# Editing a nanobody against a Xenorhabdus CopG family protein

The target is a ribbon-helix-helix protein of the CopG family, from Xenorhabdus.

Target sequence: MTQDKHVRRSRLPRGMASKNPVMMRLSDDEYEELNVIAIRESRSMSSMARIIYLNAVKIALDGHVRCSNLPRRDRSKNKLVAMRLSNVELAELYLIAEREDRPISNMARILYLSSVENFR

Starting nanobody, numbered sequentially along the chain: EVQLVESGGGLVQAGESLRLSCAASGSLDDLIAAGWYRQPPGKQREGVAAILLEGFTLYAESVKGRFAISKANAKNTVYLQMNSLRPEDTAVYYCKVEDDEGIYWGQGTQVTVSS

Backbone model:
Amino acid sequence: MTQDKHVRRSRLPRGMASKNPVMMRLSDDEYEELNVIAIRESRSMSSMARIIYLNAVKIALDGHVRCSNLPRRDRSKNKLVAMRLSNVELAELYLIAEREDRPISNMARILYLSSVENFR
Amino acid sequence: EVQLVESGGGLVQAGESLRLSCAASGSLDDLIAAGWYRQPPGKQREGVAAILLEGFTLYAESVKGRFAISKANAKNTVYLQMNSLRPEDTAVYYCKVEDDEGIYWGQGTQVTVSS
């Protein structure tokens, strides 16, 4: 079976094309769950993580963060997933993380986790 | 662990400028964000300016157009240029940086603006 080839940008436009890698630390179980979803949706892990994460940001900007009782520090043995965010998307994450008094990477994971159930 | 030392504060008259510096004990190459915060007398600490991973900047509305944040990775230093200072800018100014391991704060530097 041949894999579909996703269209990639060949040149980054100013402002919209700026990309900021944001790392999330996922447990082994969380990482495997993302892998299963990504395969089902015919997407890379990074692309799928970004979709799940962005689904939560809309609600979080309204001041509603689910899974807010999770620790402020991720576990050191977690697996890393990168998401590429625009400057505006990173600024939104920064502002949410500041409001929630959390590190940026930890806030990204919280937002991802709050939304992943919608993709199961 | 990164240690931060702020400098450049002091007493100035309204309308004057100051440049704050925040020297880091380690590399800023892996920095996700750096920022300046201030605590006015008797008030809560508030965000002033931030510089993000690709150099994107954010400012509090009250300082926009007067303050400029920058960083020099070769010097492991974050700067805040403060122009057209006002008495309401009087505060202790704190540097904050964040990398993938944690959030680090400086000890603060006093800025006092007399009318």

All structures here come from models, and every effect on binding is predicted from them rather than measured.

## CDR loops and the target's acidic patch

Is the G55R + G102D variant predicted to be a poorer binder than the starting design? No, a better one, and it becomes the current lead. Neither binder glycine had a steady contact. Arg55, in CDR2, now hydrogen-bonds to the backbone of target Lys19, while Asp102, in CDR3, grazes target Pro103. The pose also shifts, bringing binder Leu53 and Phe56 against target Leu90, so the gain could come from either edit or from the new fit.

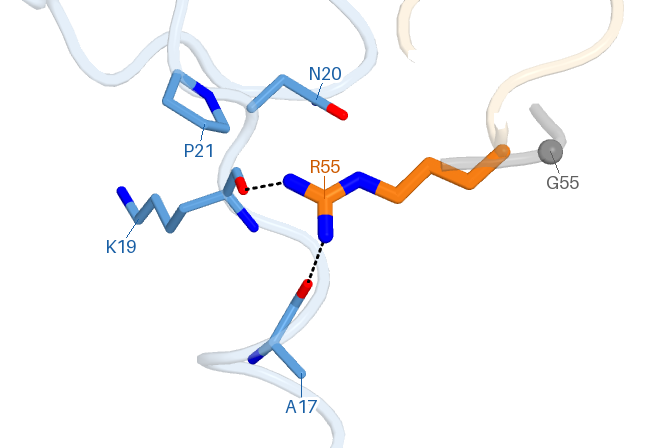
G55R beside target Lys19, Asn20 and Pro21, with the old side chain gray, the new one orange and target residues blue. Dashes in these pictures mark polar contacts in a single prediction; the text goes by what most predictions agree on, which may be fewer bonds.

True or false: I32Q + K96H would outperform the current lead in predicted binding. False, it would fall far short, and both edits are dropped. Binder Ile32, in CDR1, rested on target Ile104 and Ser105, and binder Lys96, in CDR3, formed a salt bridge with target Glu98. The variant cannot be placed reliably on the target. Trading lysine for a mostly neutral histidine may be costly, but the two edits cannot be separated.

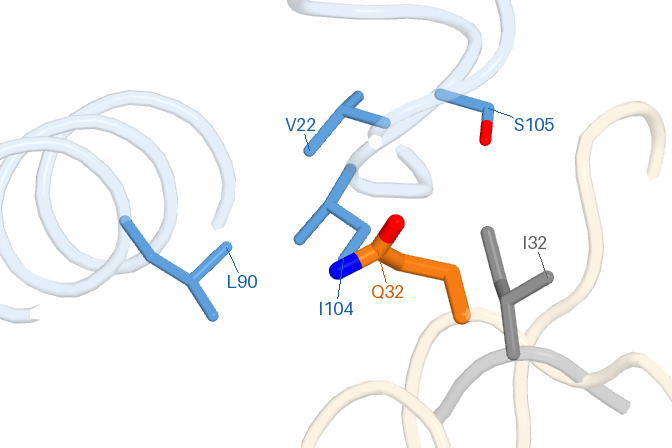
I32Q laid onto the earlier pose, near target Leu90, Ile104 and Ser105.

True or false: I103R is modelled to bind less tightly than the current lead. False; it is modelled to bind more tightly and takes over. In CDR3, binder Ile103 lay against target Arg102 and Pro103. Arginine keeps that packing and adds salt bridges to target Glu98 and Asp101. Its long stem and charged tip seem to suit this acidic patch, outweighing a lost salt bridge between binder Glu101 and target Lys77.

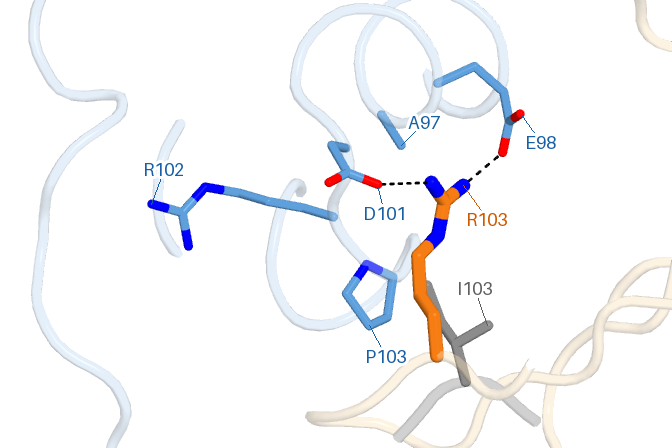
I103R with target Glu98, Asp101, Arg102 and Pro103.

Is K96P + D100P expected to be a poorer binder than the current lead? Yes, far poorer, and it is discarded. These CDR3 edits remove the binder side chains that paired with target Glu98 and Arg25, respectively, and no dependable pose emerges. Proline also restricts the backbone and cannot donate a backbone hydrogen bond, so the loop's shape may suffer along with its charges.

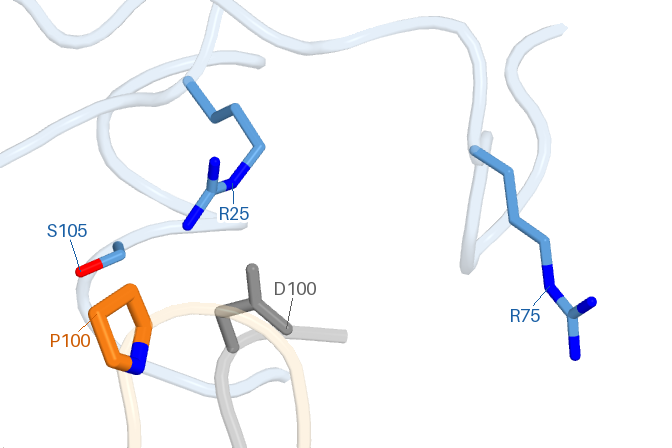
D100P near target Arg25, Arg75 and Ser105.

True or false: L53R + E98K would beat the current lead in predicted binding. False, the two would roughly tie, so the lead stays. Binder Glu98 sat close to the target's own Glu98, and lysine turns that repulsion into a salt bridge. In CDR2, however, Arg53 gives up leucine's packing on target Leu90 and Ile104, while hydrogen-bonding to the backbone of target Pro21. The pose shifts, and gains and losses may cancel.

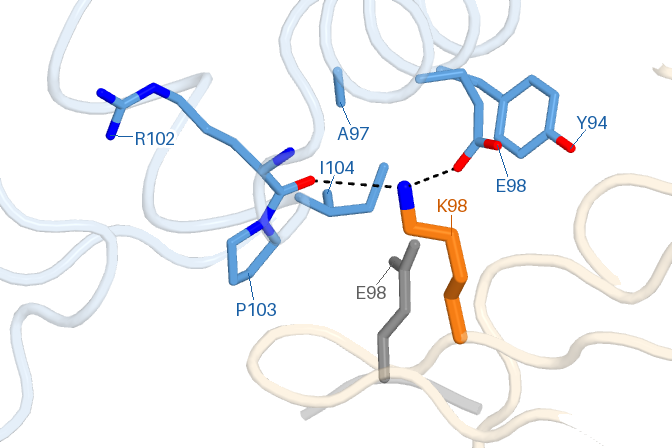
E98K among target Tyr94, Glu98, Arg102, Pro103 and Ile104.

## CDR2, CDR3 and the target's strands and helix

True or false: R55W + F56L is modelled to bind less tightly than the current lead. True, modelled binding is weaker, and the pair is set aside. Binder Trp55 exchanges arginine's hydrogen bond to the target Lys19 backbone for one to Asn20. Binder Leu56 keeps phenylalanine's contacts with target Asn87 and Leu90 and reaches Gln3, but leaves Ala91. Binder Ile32 also slips off target Ser105. None of these changes stands out as the cause.

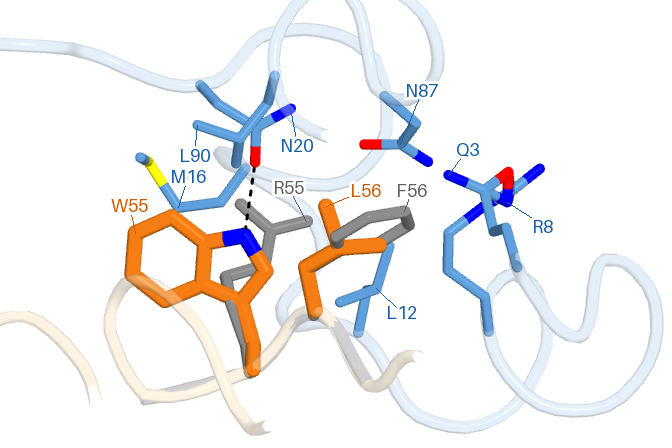
R55W + F56L near target Gln3, Asn20, Asn87 and Leu90, with the old binder laid onto the new pose.

Is L53I + E101R predicted to be a poorer binder than the current lead? Yes, so neither edit is kept. Binder Glu101 hydrogen-bonded to target Asn106, whereas Arg101 lands next to target Arg25, putting positive charges together. Binder Ile53 still touches target Asn20 and Leu90 but trades Ile104 for Pro21. Repulsion is a plausible cause, though the altered packing could contribute.

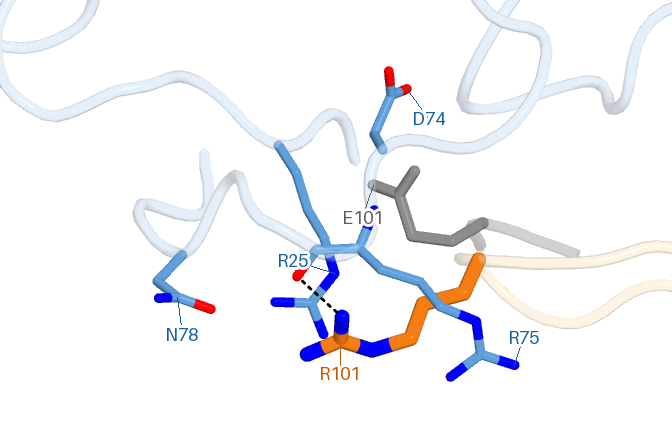
E101R near target Arg25, Asp74 and Arg75, with the old binder laid onto the new pose.

True or false: L58R + D99E would outperform the current lead in the predictions. False, it would underperform, and the lead holds. Binder Leu58, in CDR2, lay against Tyr94 on the target's helix, but arginine only brushes Ala91. In CDR3, Glu99 loses aspartate's faint contact with target Pro103. The pose moves, and binder framework residue Tyr37 loses its hydrogen bond to target Tyr94. Disturbing the contacts around that ring probably hurts.

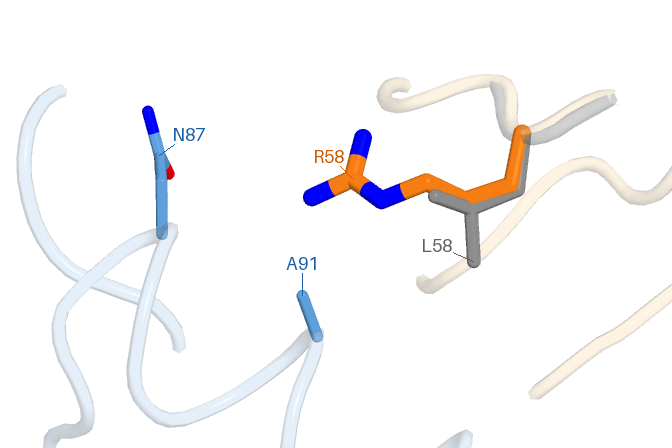
L58R beside target Asn87 and Ala91, with the old binder laid onto the new pose.

True or false: L52V is expected to bind less tightly than the current lead. True, weaker binding is expected, and leucine stays. At this CDR2 position both side chains touch target Leu90 and Tyr94, so the local contacts do not explain the result. The shorter valine may fill the space less well. Elsewhere, binder Ile32 and Arg103 stop packing against target Ser105 and Asp101, respectively.

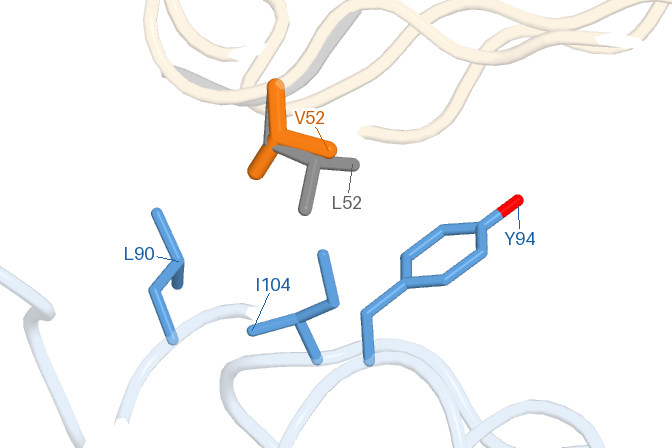
L52V against target Leu90, Tyr94 and Ile104.

Is F56L + E98D predicted to be a poorer binder than the current lead? No, a better one, and both edits carry forward. Binder Leu56 holds target Asn87 and Leu90 while releasing Ala91. Binder Asp98 stays on target Pro103 and loses a hydrogen bond to the Ile104 backbone, but this shorter acid no longer crowds target Glu98. Relief of that repulsion may help. Still, neither edit is tested alone, and F56L also appeared in an earlier round's lower-ranked pair.

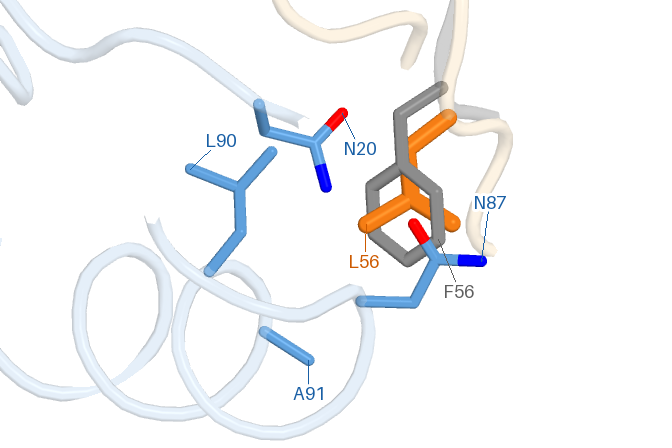
F56L with target Asn20, Asn87, Leu90 and Ala91.

True or false: L53S + L58F would surpass the current lead in modelled binding. False, it would trail far behind and is discarded. Binder Leu53 spanned target Asn20, Leu90 and Ile104, while the small, polar serine makes no lasting contact. Binder Phe58 touches target Ala91 and Tyr94 just as leucine did. The vacancy at position 53 is the likelier cause, though the bulkier ring is not ruled out.

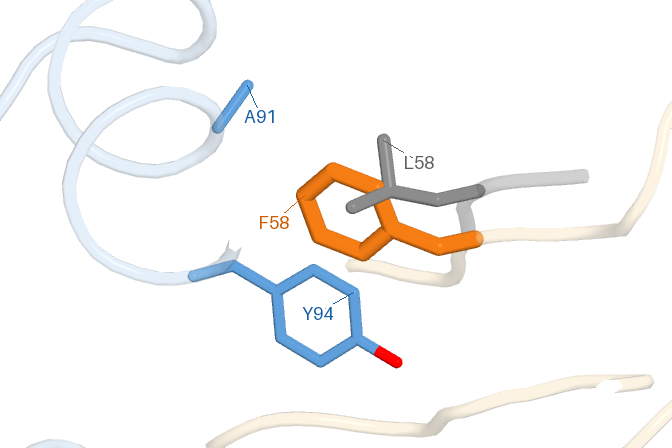
L58F beside target Ala91 and Tyr94.

## CDR1 and the target's Ile104 and Ser105

True or false: I32E is predicted to bind less tightly than the current lead. False; predicted binding is roughly equal, and isoleucine is retained. Binder Glu32 preserves the packing on target Ile104 and Ser105, and adds hydrogen bonds to their backbone and to the serine side chain. Those bonds may only repay the cost of drawing a charged group out of water.

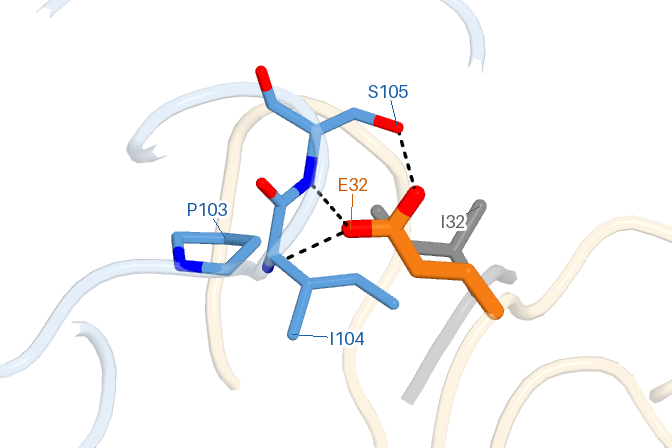
I32E with target Pro103, Ile104 and Ser105.

Is I32Y + R55Q expected to be a poorer binder than the current lead? Yes, and the lead is unchanged. Binder Tyr32 keeps target Ile104 and Ser105 and also reaches Met23. Binder Gln55 only skims target Lys19 and Asn20, as arginine does in the lead. These contacts offer no clear reason for the decline.

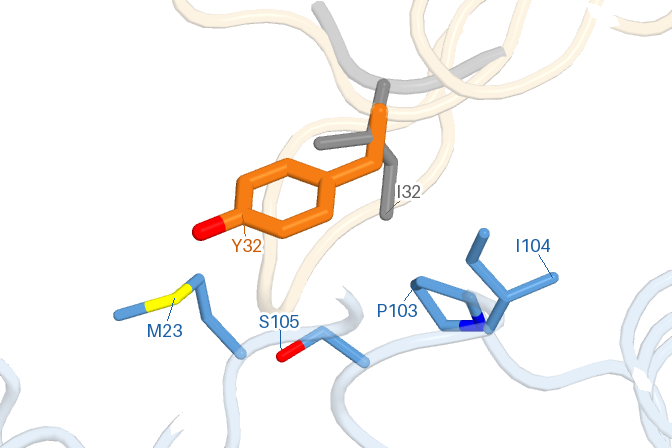
I32Y near target Met23, Pro103, Ile104 and Ser105.

True or false: I32W + L52E would outperform the current lead in predicted binding. False, it would do much worse and is dropped. Binder Trp32 has no stable contact where isoleucine met target Ile104 and Ser105. Binder Glu52 leaves target Leu90 and sits against Tyr94 and Ile104, largely nonpolar company for an acid. The pose shifts, and new salt bridges from CDR3 to target Arg72 and Arg73 apparently cannot make up for the lost packing.

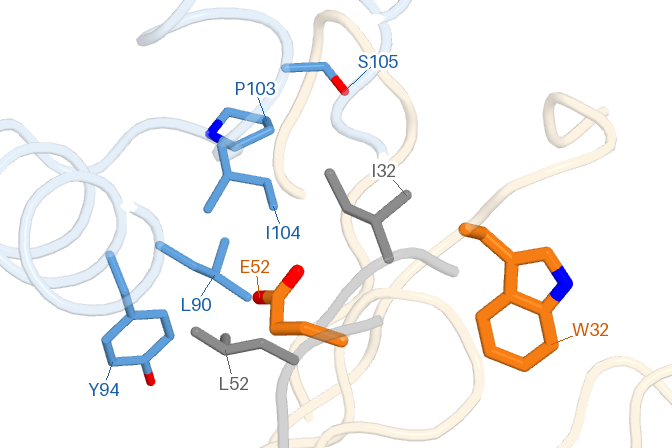
I32W + L52E among target Leu90, Tyr94, Ile104 and Ser105.

## The interface around target Asn87 and Arg25

True or false: L56D is modelled to bind less tightly than the current lead. True, far less tightly in the model, so leucine remains. Binder Asp56 hydrogen-bonds to target Asn87 but loses leucine's contact with Leu90. Binder Leu53 and Leu58 also lose touch with target Ile104 and Ala91, respectively. This single edit suggests that nonpolar packing here is worth more than a hydrogen bond.

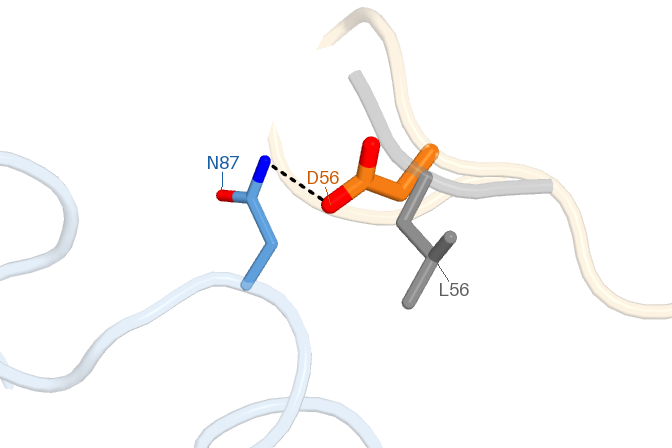
L56D next to target Asn87, with the old binder laid onto the new pose.

Is D100E + D102L predicted to be a poorer binder than the current lead? No, about equivalent, and the lead stands. Binder Glu100 keeps aspartate's salt bridge to target Arg25, adding packing there and a backbone hydrogen bond to target Asn106. Binder Leu102, like the aspartate before it, only grazes target Arg73 and Pro103. The preserved charge pair and the peripheral location of position 102 may explain the tie.

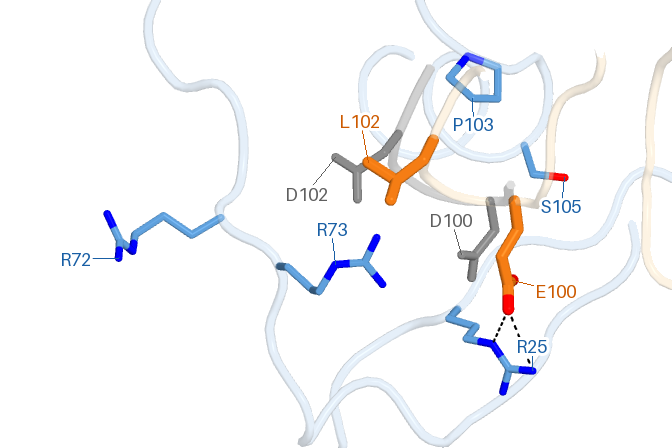
D100E + D102L near target Arg25, Arg72, Arg73 and Pro103.

## What this target wants

The best design carries G55R + F56L + E98D + G102D + I103R. It is predicted to bind far better than the start, with a confidently modelled interface.

Its sequence: EVQLVESGGGLVQAGESLRLSCAASGSLDDLIAAGWYRQPPGKQREGVAAILLERLTLYAESVKGRFAISKANAKNTVYLQMNSLRPEDTAVYYCKVDDDEDRYWGQGTQVTVSS

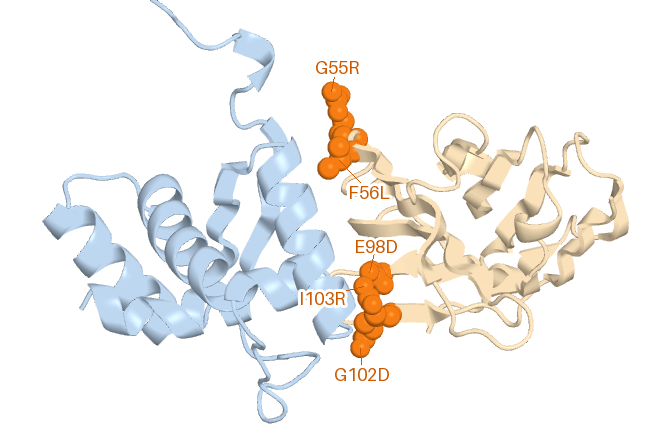
The final complex, with the target pale blue, the binder pale orange and side chains that differ from the start as orange spheres.

The predictions favor a nonpolar CDR2 face against the target helix bearing Leu90, Ala91 and Tyr94. The best design has leucines at binder positions 52, 53, 56 and 58, with Ala50 and Tyr37 also meeting target Tyr94. At binder position 32, isoleucine and glutamate serve about equally against target Ile104 and Ser105.

In CDR3, they favor matched charges. Binder Arg103 reaches target Glu98 and Asp101, binder Lys96 also pairs with target Glu98, and an acid at binder position 100 meets target Arg25. The short Asp98 keeps the binder's negative charge clear of target Glu98.

The clearest things to avoid, from single edits, are shortening binder Leu52 to valine and placing aspartate at 56. Paired edits warn less firmly against replacing binder Lys96, and against large aromatics at 32, glutamate at 52, serine at 53, arginine at 58 or 101, and proline at 100.